Fitting a Nanobody to a Sheet of 3-Dehydroquinate Dehydratase

A protein surface that mixes carboxylates, hydroxyl groups and hydrophobic side chains poses a double problem. A binder must cover the nonpolar groups while supplying partners for the polar groups it strips of water. The site considered here, on a 3-dehydroquinate dehydratase sequence from Paenibacillaceae, is such a surface, built mostly from β-strands. Every structure and every effect on binding described below comes from computation, not experiment.

Target sequence: MKTVIEVQNKKVPVYFEEKSKKALDKLIEVINLKIKTGKRTVTKFLNSLDSIEIVGSDAILYSSKETDTLALSLY

Starting nanobody: QWQLVESGGGLVQAGGSLRLSCTASGFTIRFNNVGWYRQTAGNEREWVALIFNDGRLTYADSVKGRFTISRDNAKNTVYLQMNSLKPEDTAVYYCTAVIYDPSRRVWEKYWGQGTPVTVSS

Predicted complex (target, then binder):
Amino acid sequence: MKTVIEVQNKKVPVYFEEKSKKALDKLIEVINLKIKTGKRTVTKFLNSLDSIEIVGSDAILYSSKETDTLALSLY
Amino acid sequence: QWQLVESGGGLVQAGGSLRLSCTASGFTIRFNNVGWYRQTAGNEREWVALIFNDGRLTYADSVKGRFTISRDNAKNTVYLQMNSLKPEDTAVYYCTAVIYDPSRRVWEKYWGQGTPVTVSS
Repeated sequence: MKTVIEVQNKKVPVYFEEKSKKALDKLIEVINLKIKTGKRTVTKFLNSLDSIEIVGSDAILYSSKETDTLALSLY
Repeated sequence: QWQLVESGGGLVQAGGSLRLSCTASGFTIRFNNVGWYRQTAGNEREWVALIFNDGRLTYADSVKGRFTISRDNAKNTVYLQMNSLKPEDTAVYYCTAVIYDPSRRVWEKYWGQGTPVTVSS
């Protein structure tokens, strides 16, 4: 399944399985918290997001400018 | 150029064990998210287990405590140890990796050919 969320005024596609739909609400909460708390490695990823994939209770962040990925625990 | 080759599937009785292997060529698994999905007839592929590039492991609830994902960086190989197998685990198992293409600046998910697993009751 696919949806689009807004992160720092940028539209970012989010891919997830139907059984993980509740994790989408948690993803938005976690991202907003990470923006607010401002850790530089996470903020750098958030500024260049390509897409997000939800796998179980984790969100995998893919960056258009980073050669690595970042996994955020949602719970 | 990037290739994933699975092996280790077969027929096994319920309660039995299998170990699946996936050998990568063209890239180094140490730097990529790698793992296993499975597909049953009439359904989409579903996540089973992943190793993140930072070394963390994650499992689907249906396999927790029975399946173990691991990797051998020297052999460029990821494994899925499947214990206490149930008929519901019958599927084609696919190795996957997510690889960054720097020329296109995109992340792409790659798949192996699949290895069938049949668990008889």

Residues are numbered sequentially along each chain, not by an antibody scheme. In the starting model, the nanobody's W47, L50 and F52 cover a patch formed by target V55, G56, I60 and A71, while V98, Y100 and W107 of CDR3 lie along the target from Y62 to T69. Binder Y37 and K109 engage target E53, binder R56 and T58 engage target D58, and binder N33 and N53 hydrogen-bond to target T69. Each mutant is made from the best nanobody so far, called the parent sequence, and compared with it.

The model says that V98H with Y100G weakens the interface. In the parent's CDR3, V98 rests on target Y62, while Y100 lies against target T67 and hydrogen-bonds to the backbone of target S64. Glycine removes that ring, and histidine puts a larger, polar group at position 98. Either could be responsible, since the mutant cannot be placed reliably on the target.

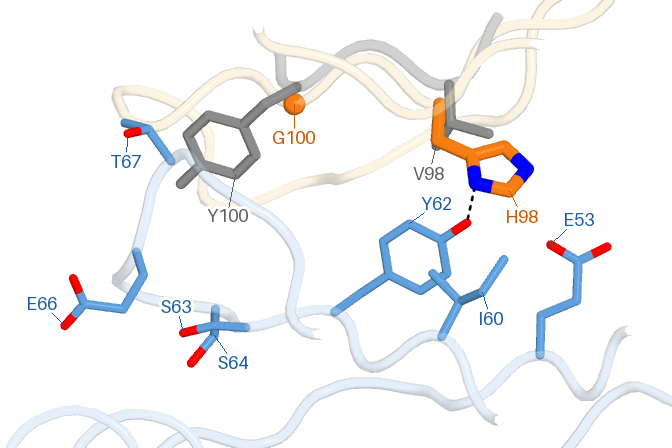
V98H and Y100G near target Y62, S64 and T67, with old side chains gray, new ones orange and target residues blue. Dashes in these pictures mark polar contacts in a single prediction; the text follows the consensus of the predictions, so the two can differ.

If N33F and R56F were made, binding would probably be compromised. N33 in CDR1 hydrogen-bonds to target T69, and R56 in CDR2 forms a salt bridge with target D58. Phenylalanine can do neither, which plausibly explains the loss, although the mutant's own contacts are uncertain.

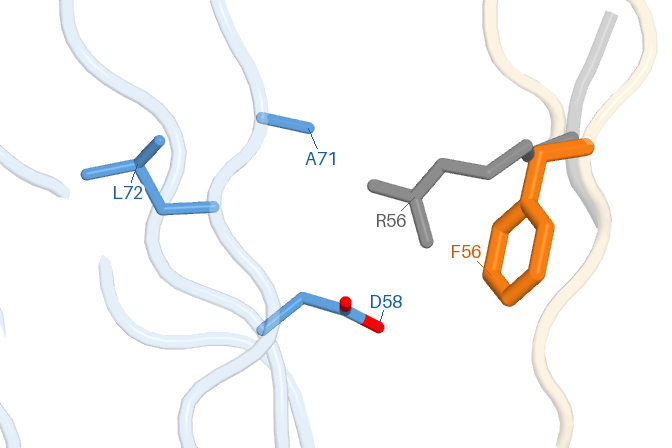
R56F laid onto the parent's pose, beside target D58, A71 and L72.

The R56S, T58P mutant is predicted to bind worse. Both CDR2 residues normally engage target D58, arginine through its charge and threonine through a hydrogen bond. Serine is short and neutral, while proline lacks a hydroxyl and may distort the backbone. No dependable structure emerges to separate these effects.

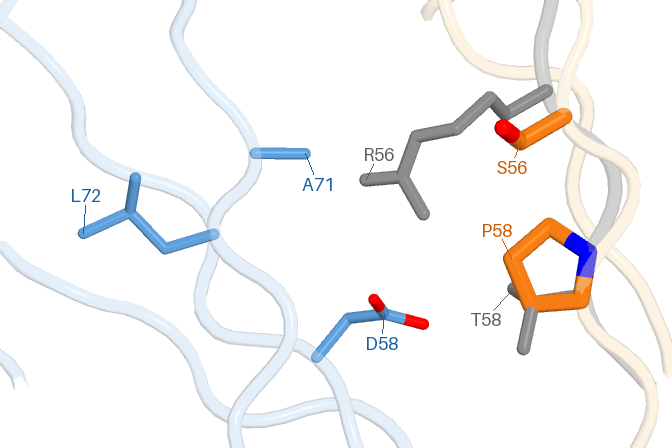
R56S and T58P laid onto the parent's pose, beside target D58, A71 and L72.

When N33L and R56V are introduced into the parent sequence, modelled binding is weakened. The binding geometry is again unresolved, but aliphatic side chains cannot reproduce the bonds to target T69 and D58 any more than aromatic ones can. At least one of these two positions appears to need its polar group.

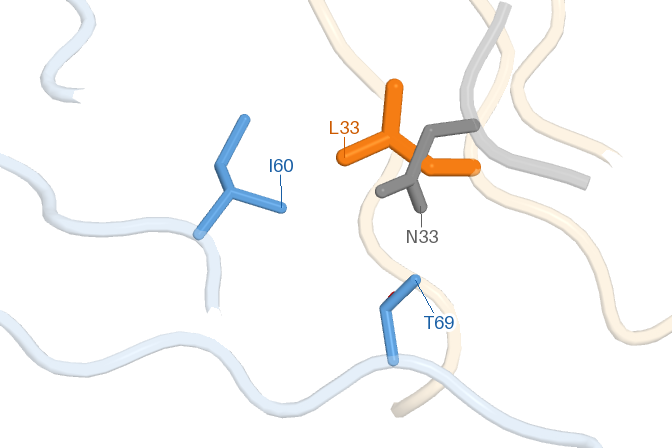
N33L with target I60 and T69.

Set against the parent sequence, K109N is computed to be the inferior binder. The CDR3 lysine forms a salt bridge with target E53, and asparagine has neither its charge nor its reach. The mutant has no clear docking position, but this single mutation points to the ion pair as a useful contact.

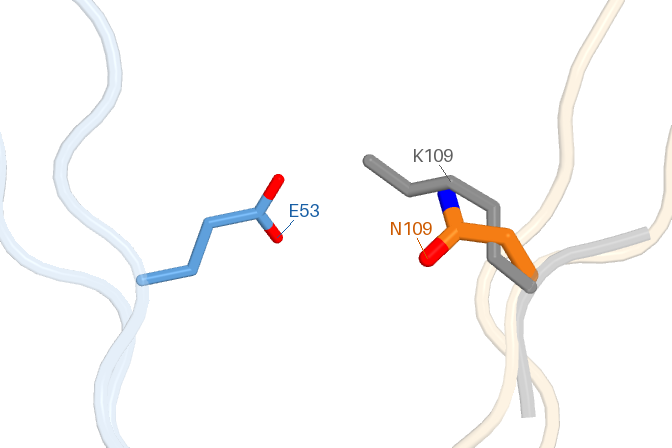
K109N laid onto the parent's pose, with target E53.

According to the model, N53D leaves the interface about as strong as before. The CDR2 asparagine hydrogen-bonds to target T69. Aspartate, nearly identical in shape, bonds to the backbone of that threonine and lies against target D68. One set of contacts seems to substitute for the other, and the parent keeps N53.

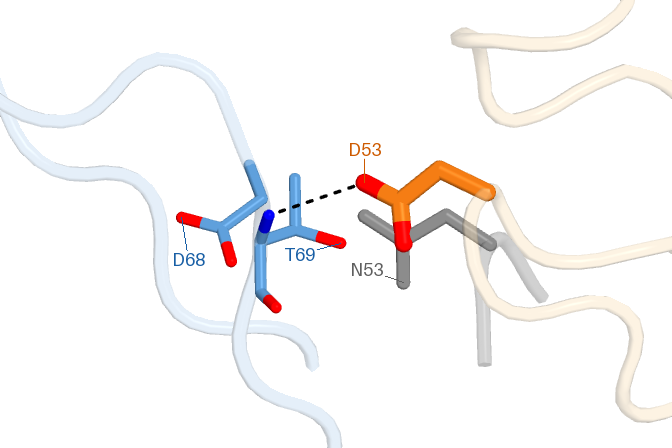
N53D with target D68 and T69.

Making F52L and P102R together would probably improve binding. In CDR2, F52 touches target D58, I60 and A71, whereas leucine retains only I60, and the hydrogen bond from binder T58 to target D58 also disappears. In CDR3, P102 has no stable contact and arginine just grazes target T67. These contacts do not explain the gain. Leucine may fit more comfortably, or arginine may complement the acidic surface. Both mutations enter the parent sequence.

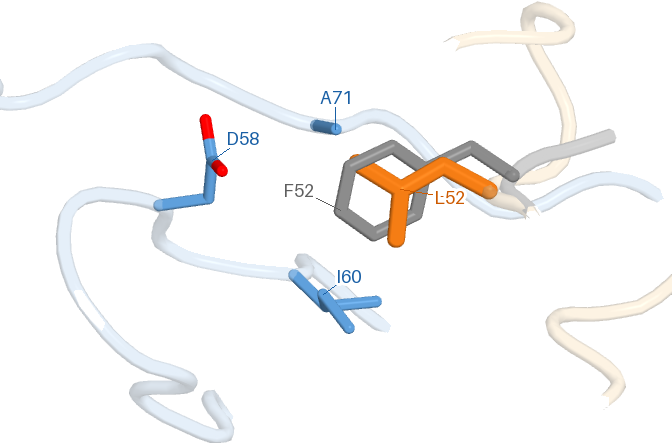
F52L with target D58, I60 and A71.

The V98A mutant is predicted to bind better. Alanine at this CDR3 position rests on target Y62 just as valine does, so the contact survives with less bulk. One inference is that a smaller side chain lets the loop settle more easily around the target's ring. V98A is carried forward.

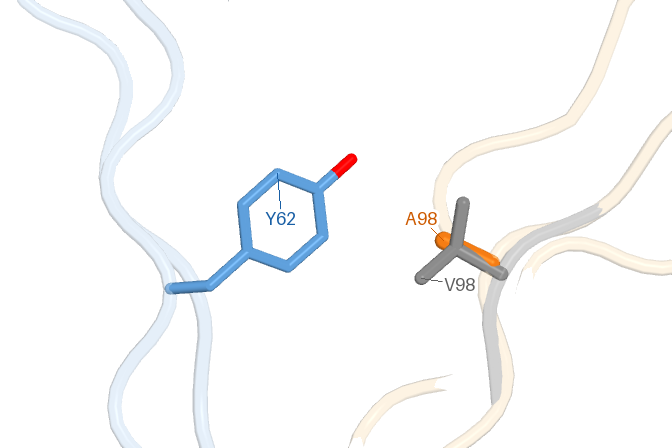
V98A with target Y62.

When T28D and I99L are introduced, computed binding improves. Neither position 28 in CDR1 nor position 99 in CDR3 touches the target consistently, before or after mutation. An indirect effect on loop shape is possible, but the contacts offer no explanation. The pair joins the parent sequence.

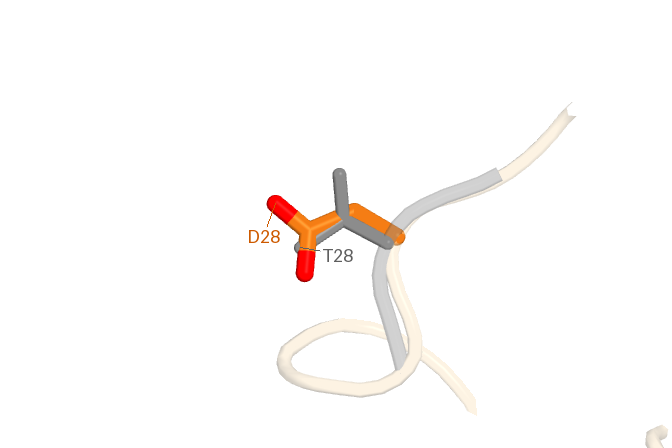
T28D, with no target residue near enough to be drawn.

Compared with this new parent, R105Q is far inferior in predicted binding. R105 in CDR3 uses its backbone to hydrogen-bond to target S64, whereas glutamine only brushes that residue. Both amino acids have the same backbone, so the arginine side chain may act by positioning the loop or by contributing positive charge.

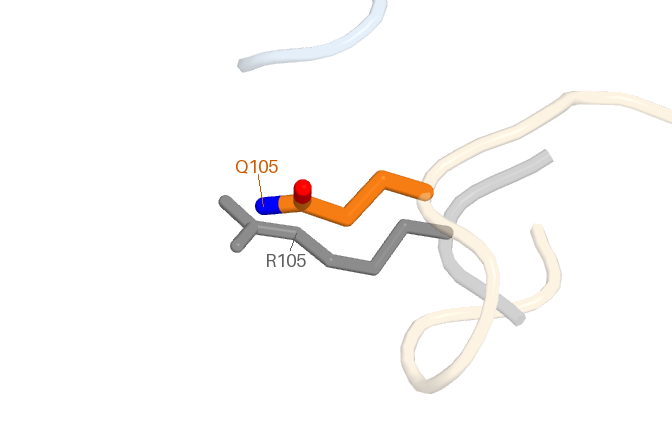
R105Q, with no target residue within drawing distance.

The model says that D54N with R102S greatly weakens the interface. Position 54 in CDR2 makes no lasting contact as either residue, and serine at 102 loses only a glancing touch on target T67. So small a change in contacts does not account for so large an effect, and neither mutation can be singled out.

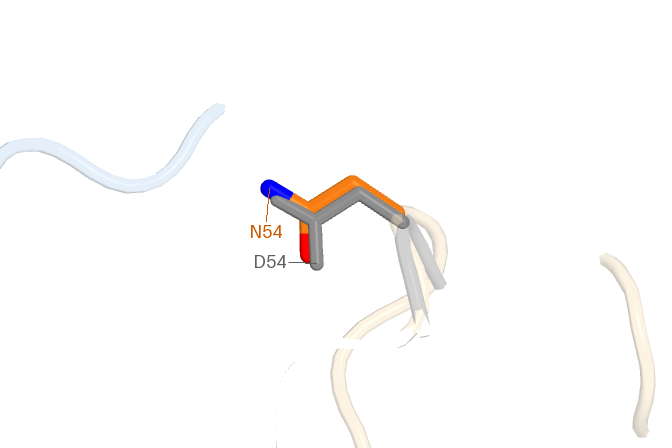
D54N, with no target residue close enough to appear.

If N33P and R102S were made, binding would probably be severely compromised. Proline still lies against target T69 but cannot keep the asparagine's hydrogen bond. Serine again loses touch with target T67, while binder L52 gains contact with target A71. The recurrence of R102S in two poor mutants suggests that the arginine matters, although each carries a second mutation.

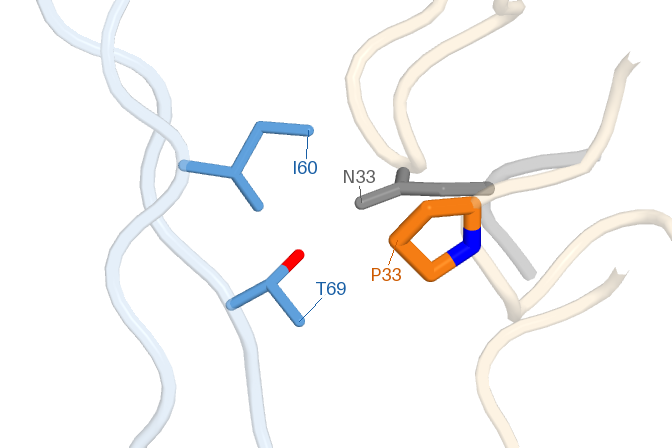
N33P with target I60 and T69.

K109N, now made in the current parent, is predicted to bind far worse. The salt bridge to target E53 is again impossible, and the model finds no convincing arrangement of the complex. A loss in both backgrounds strengthens the case for a long, positive side chain here.

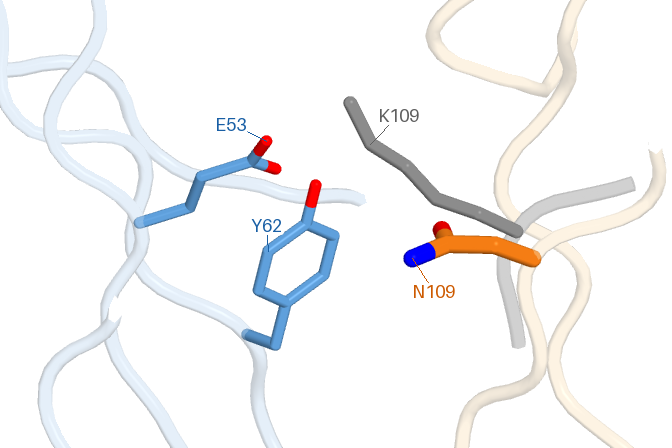
K109N with target E53 and Y62.

When Y100T is introduced, modelled binding is sharply weakened. In this parent, the CDR3 tyrosine lies across target S64 and T67. Threonine keeps a hydroxyl but is short and branched, and probably cannot cover the same surface. Its actual placement remains uncertain.

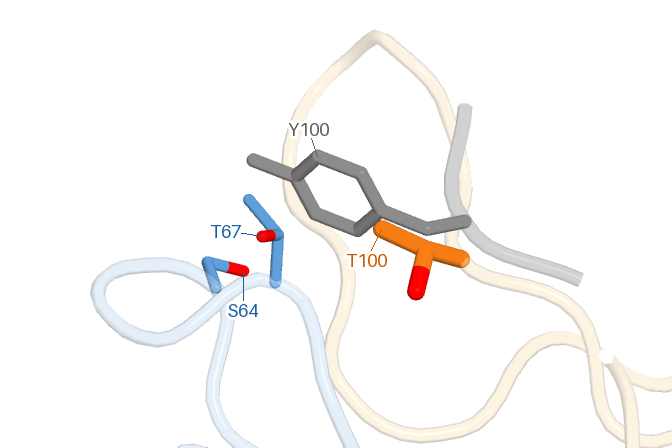
Y100T laid onto the parent's pose, with target S64 and T67.

Set against the parent sequence, the N33D, A98E mutant is computed to be a far inferior binder. The hydrogen-bond partner of target T69 becomes an acid, as does the small residue against target Y62. No trustworthy complex results, but burying charge, or bringing it near target carboxylates such as E53, is likely to be costly.

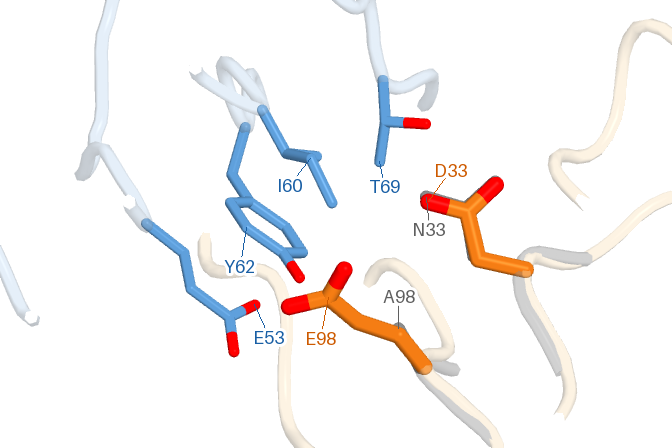
N33D and A98E laid onto the parent's pose, with target E53, I60, Y62 and T69.

In the model, A98L with K109V weakens the interface drastically. Leucine adds bulk where alanine meets target Y62, and valine cannot pair with target E53. The mutant's orientation is undetermined. Because replacing K109 is already damaging by itself, this result does not establish how leucine alone would fare.

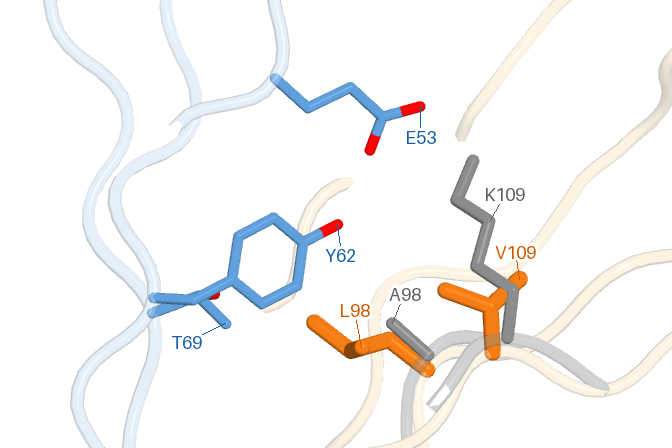
A98L and K109V laid onto the parent's pose, with target E53, Y62 and T69.

With T58K and W107L, binding would probably be badly compromised. W107 in CDR3 spreads over target Y62, S63, T67, D68 and T69 and hydrogen-bonds to the S63 backbone, whereas leucine reaches only target Y15 and Y62. In CDR2, lysine turns a faint contact with target D58 into a salt bridge. The whole nanobody shifts toward target E17, E18 and K19, and its Y37, W47 and N53 lose their hydrogen bonds to target E53, E17 and D68, respectively. Loss of a tryptophan anchor is a plausible cause, though the lysine may contribute.

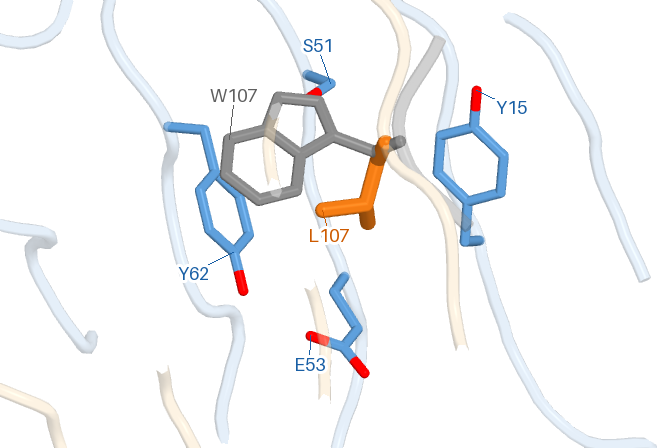
W107L with the parent laid onto the mutant's pose, near target Y15, S51, E53 and Y62.

When Y100F is introduced, predicted binding is essentially unchanged. Phenylalanine covers target S64 and T67 as tyrosine does. Taken with Y100T, this suggests that the ring does the work and the hydroxyl is dispensable. The parent keeps Y100.

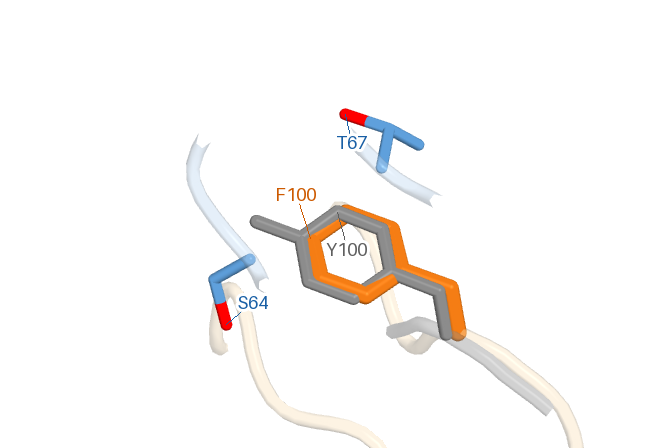
Y100F with target S64 and T67.

The best design overall carries T28D, F52L, V98A, I99L and P102R. It is predicted to bind far better than the starting nanobody, and its interface is modelled with moderate confidence.

Final nanobody: QWQLVESGGGLVQAGGSLRLSCTASGFDIRFNNVGWYRQTAGNEREWVALILNDGRLTYADSVKGRFTISRDNAKNTVYLQMNSLKPEDTAVYYCTAALYDRSRRVWEKYWGQGTPVTVSS

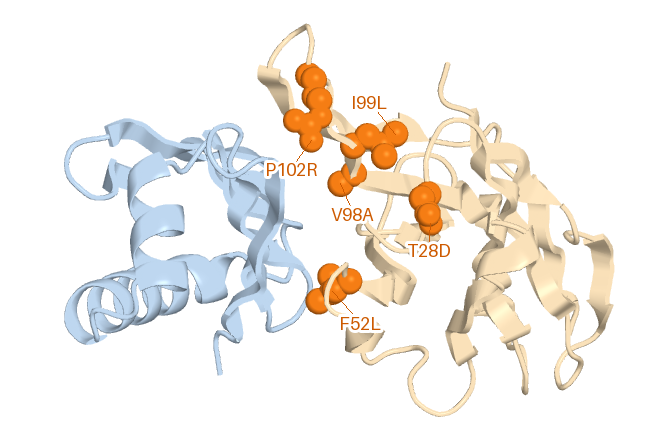
The final complex, with the target pale blue, the nanobody pale orange and the side chains that differ from the start as orange spheres.

For this target, the predictions favor a binder that answers acids with positive charge and covers the stretch from target Y62 to T69 with aromatic rings. The clearest evidence supports lysine at binder position 109 opposite target E53, tyrosine or phenylalanine at 100, arginine at 105, and a small alanine at 98 against target Y62. Paired mutations suggest, less directly, keeping binder W107 as a broad anchor, N33 as a partner for target T69, R56 opposite target D58, and R102 at the edge. Binder W47, L50 and L52 supply nonpolar cover for target V55 and I60, though the first two are untested. The predictions disfavor shrinking the rings at 100 and 107, removing the positive charges of CDR3, exchanging polar partners for hydrophobic residues, and placing acids at 33 and 98 together.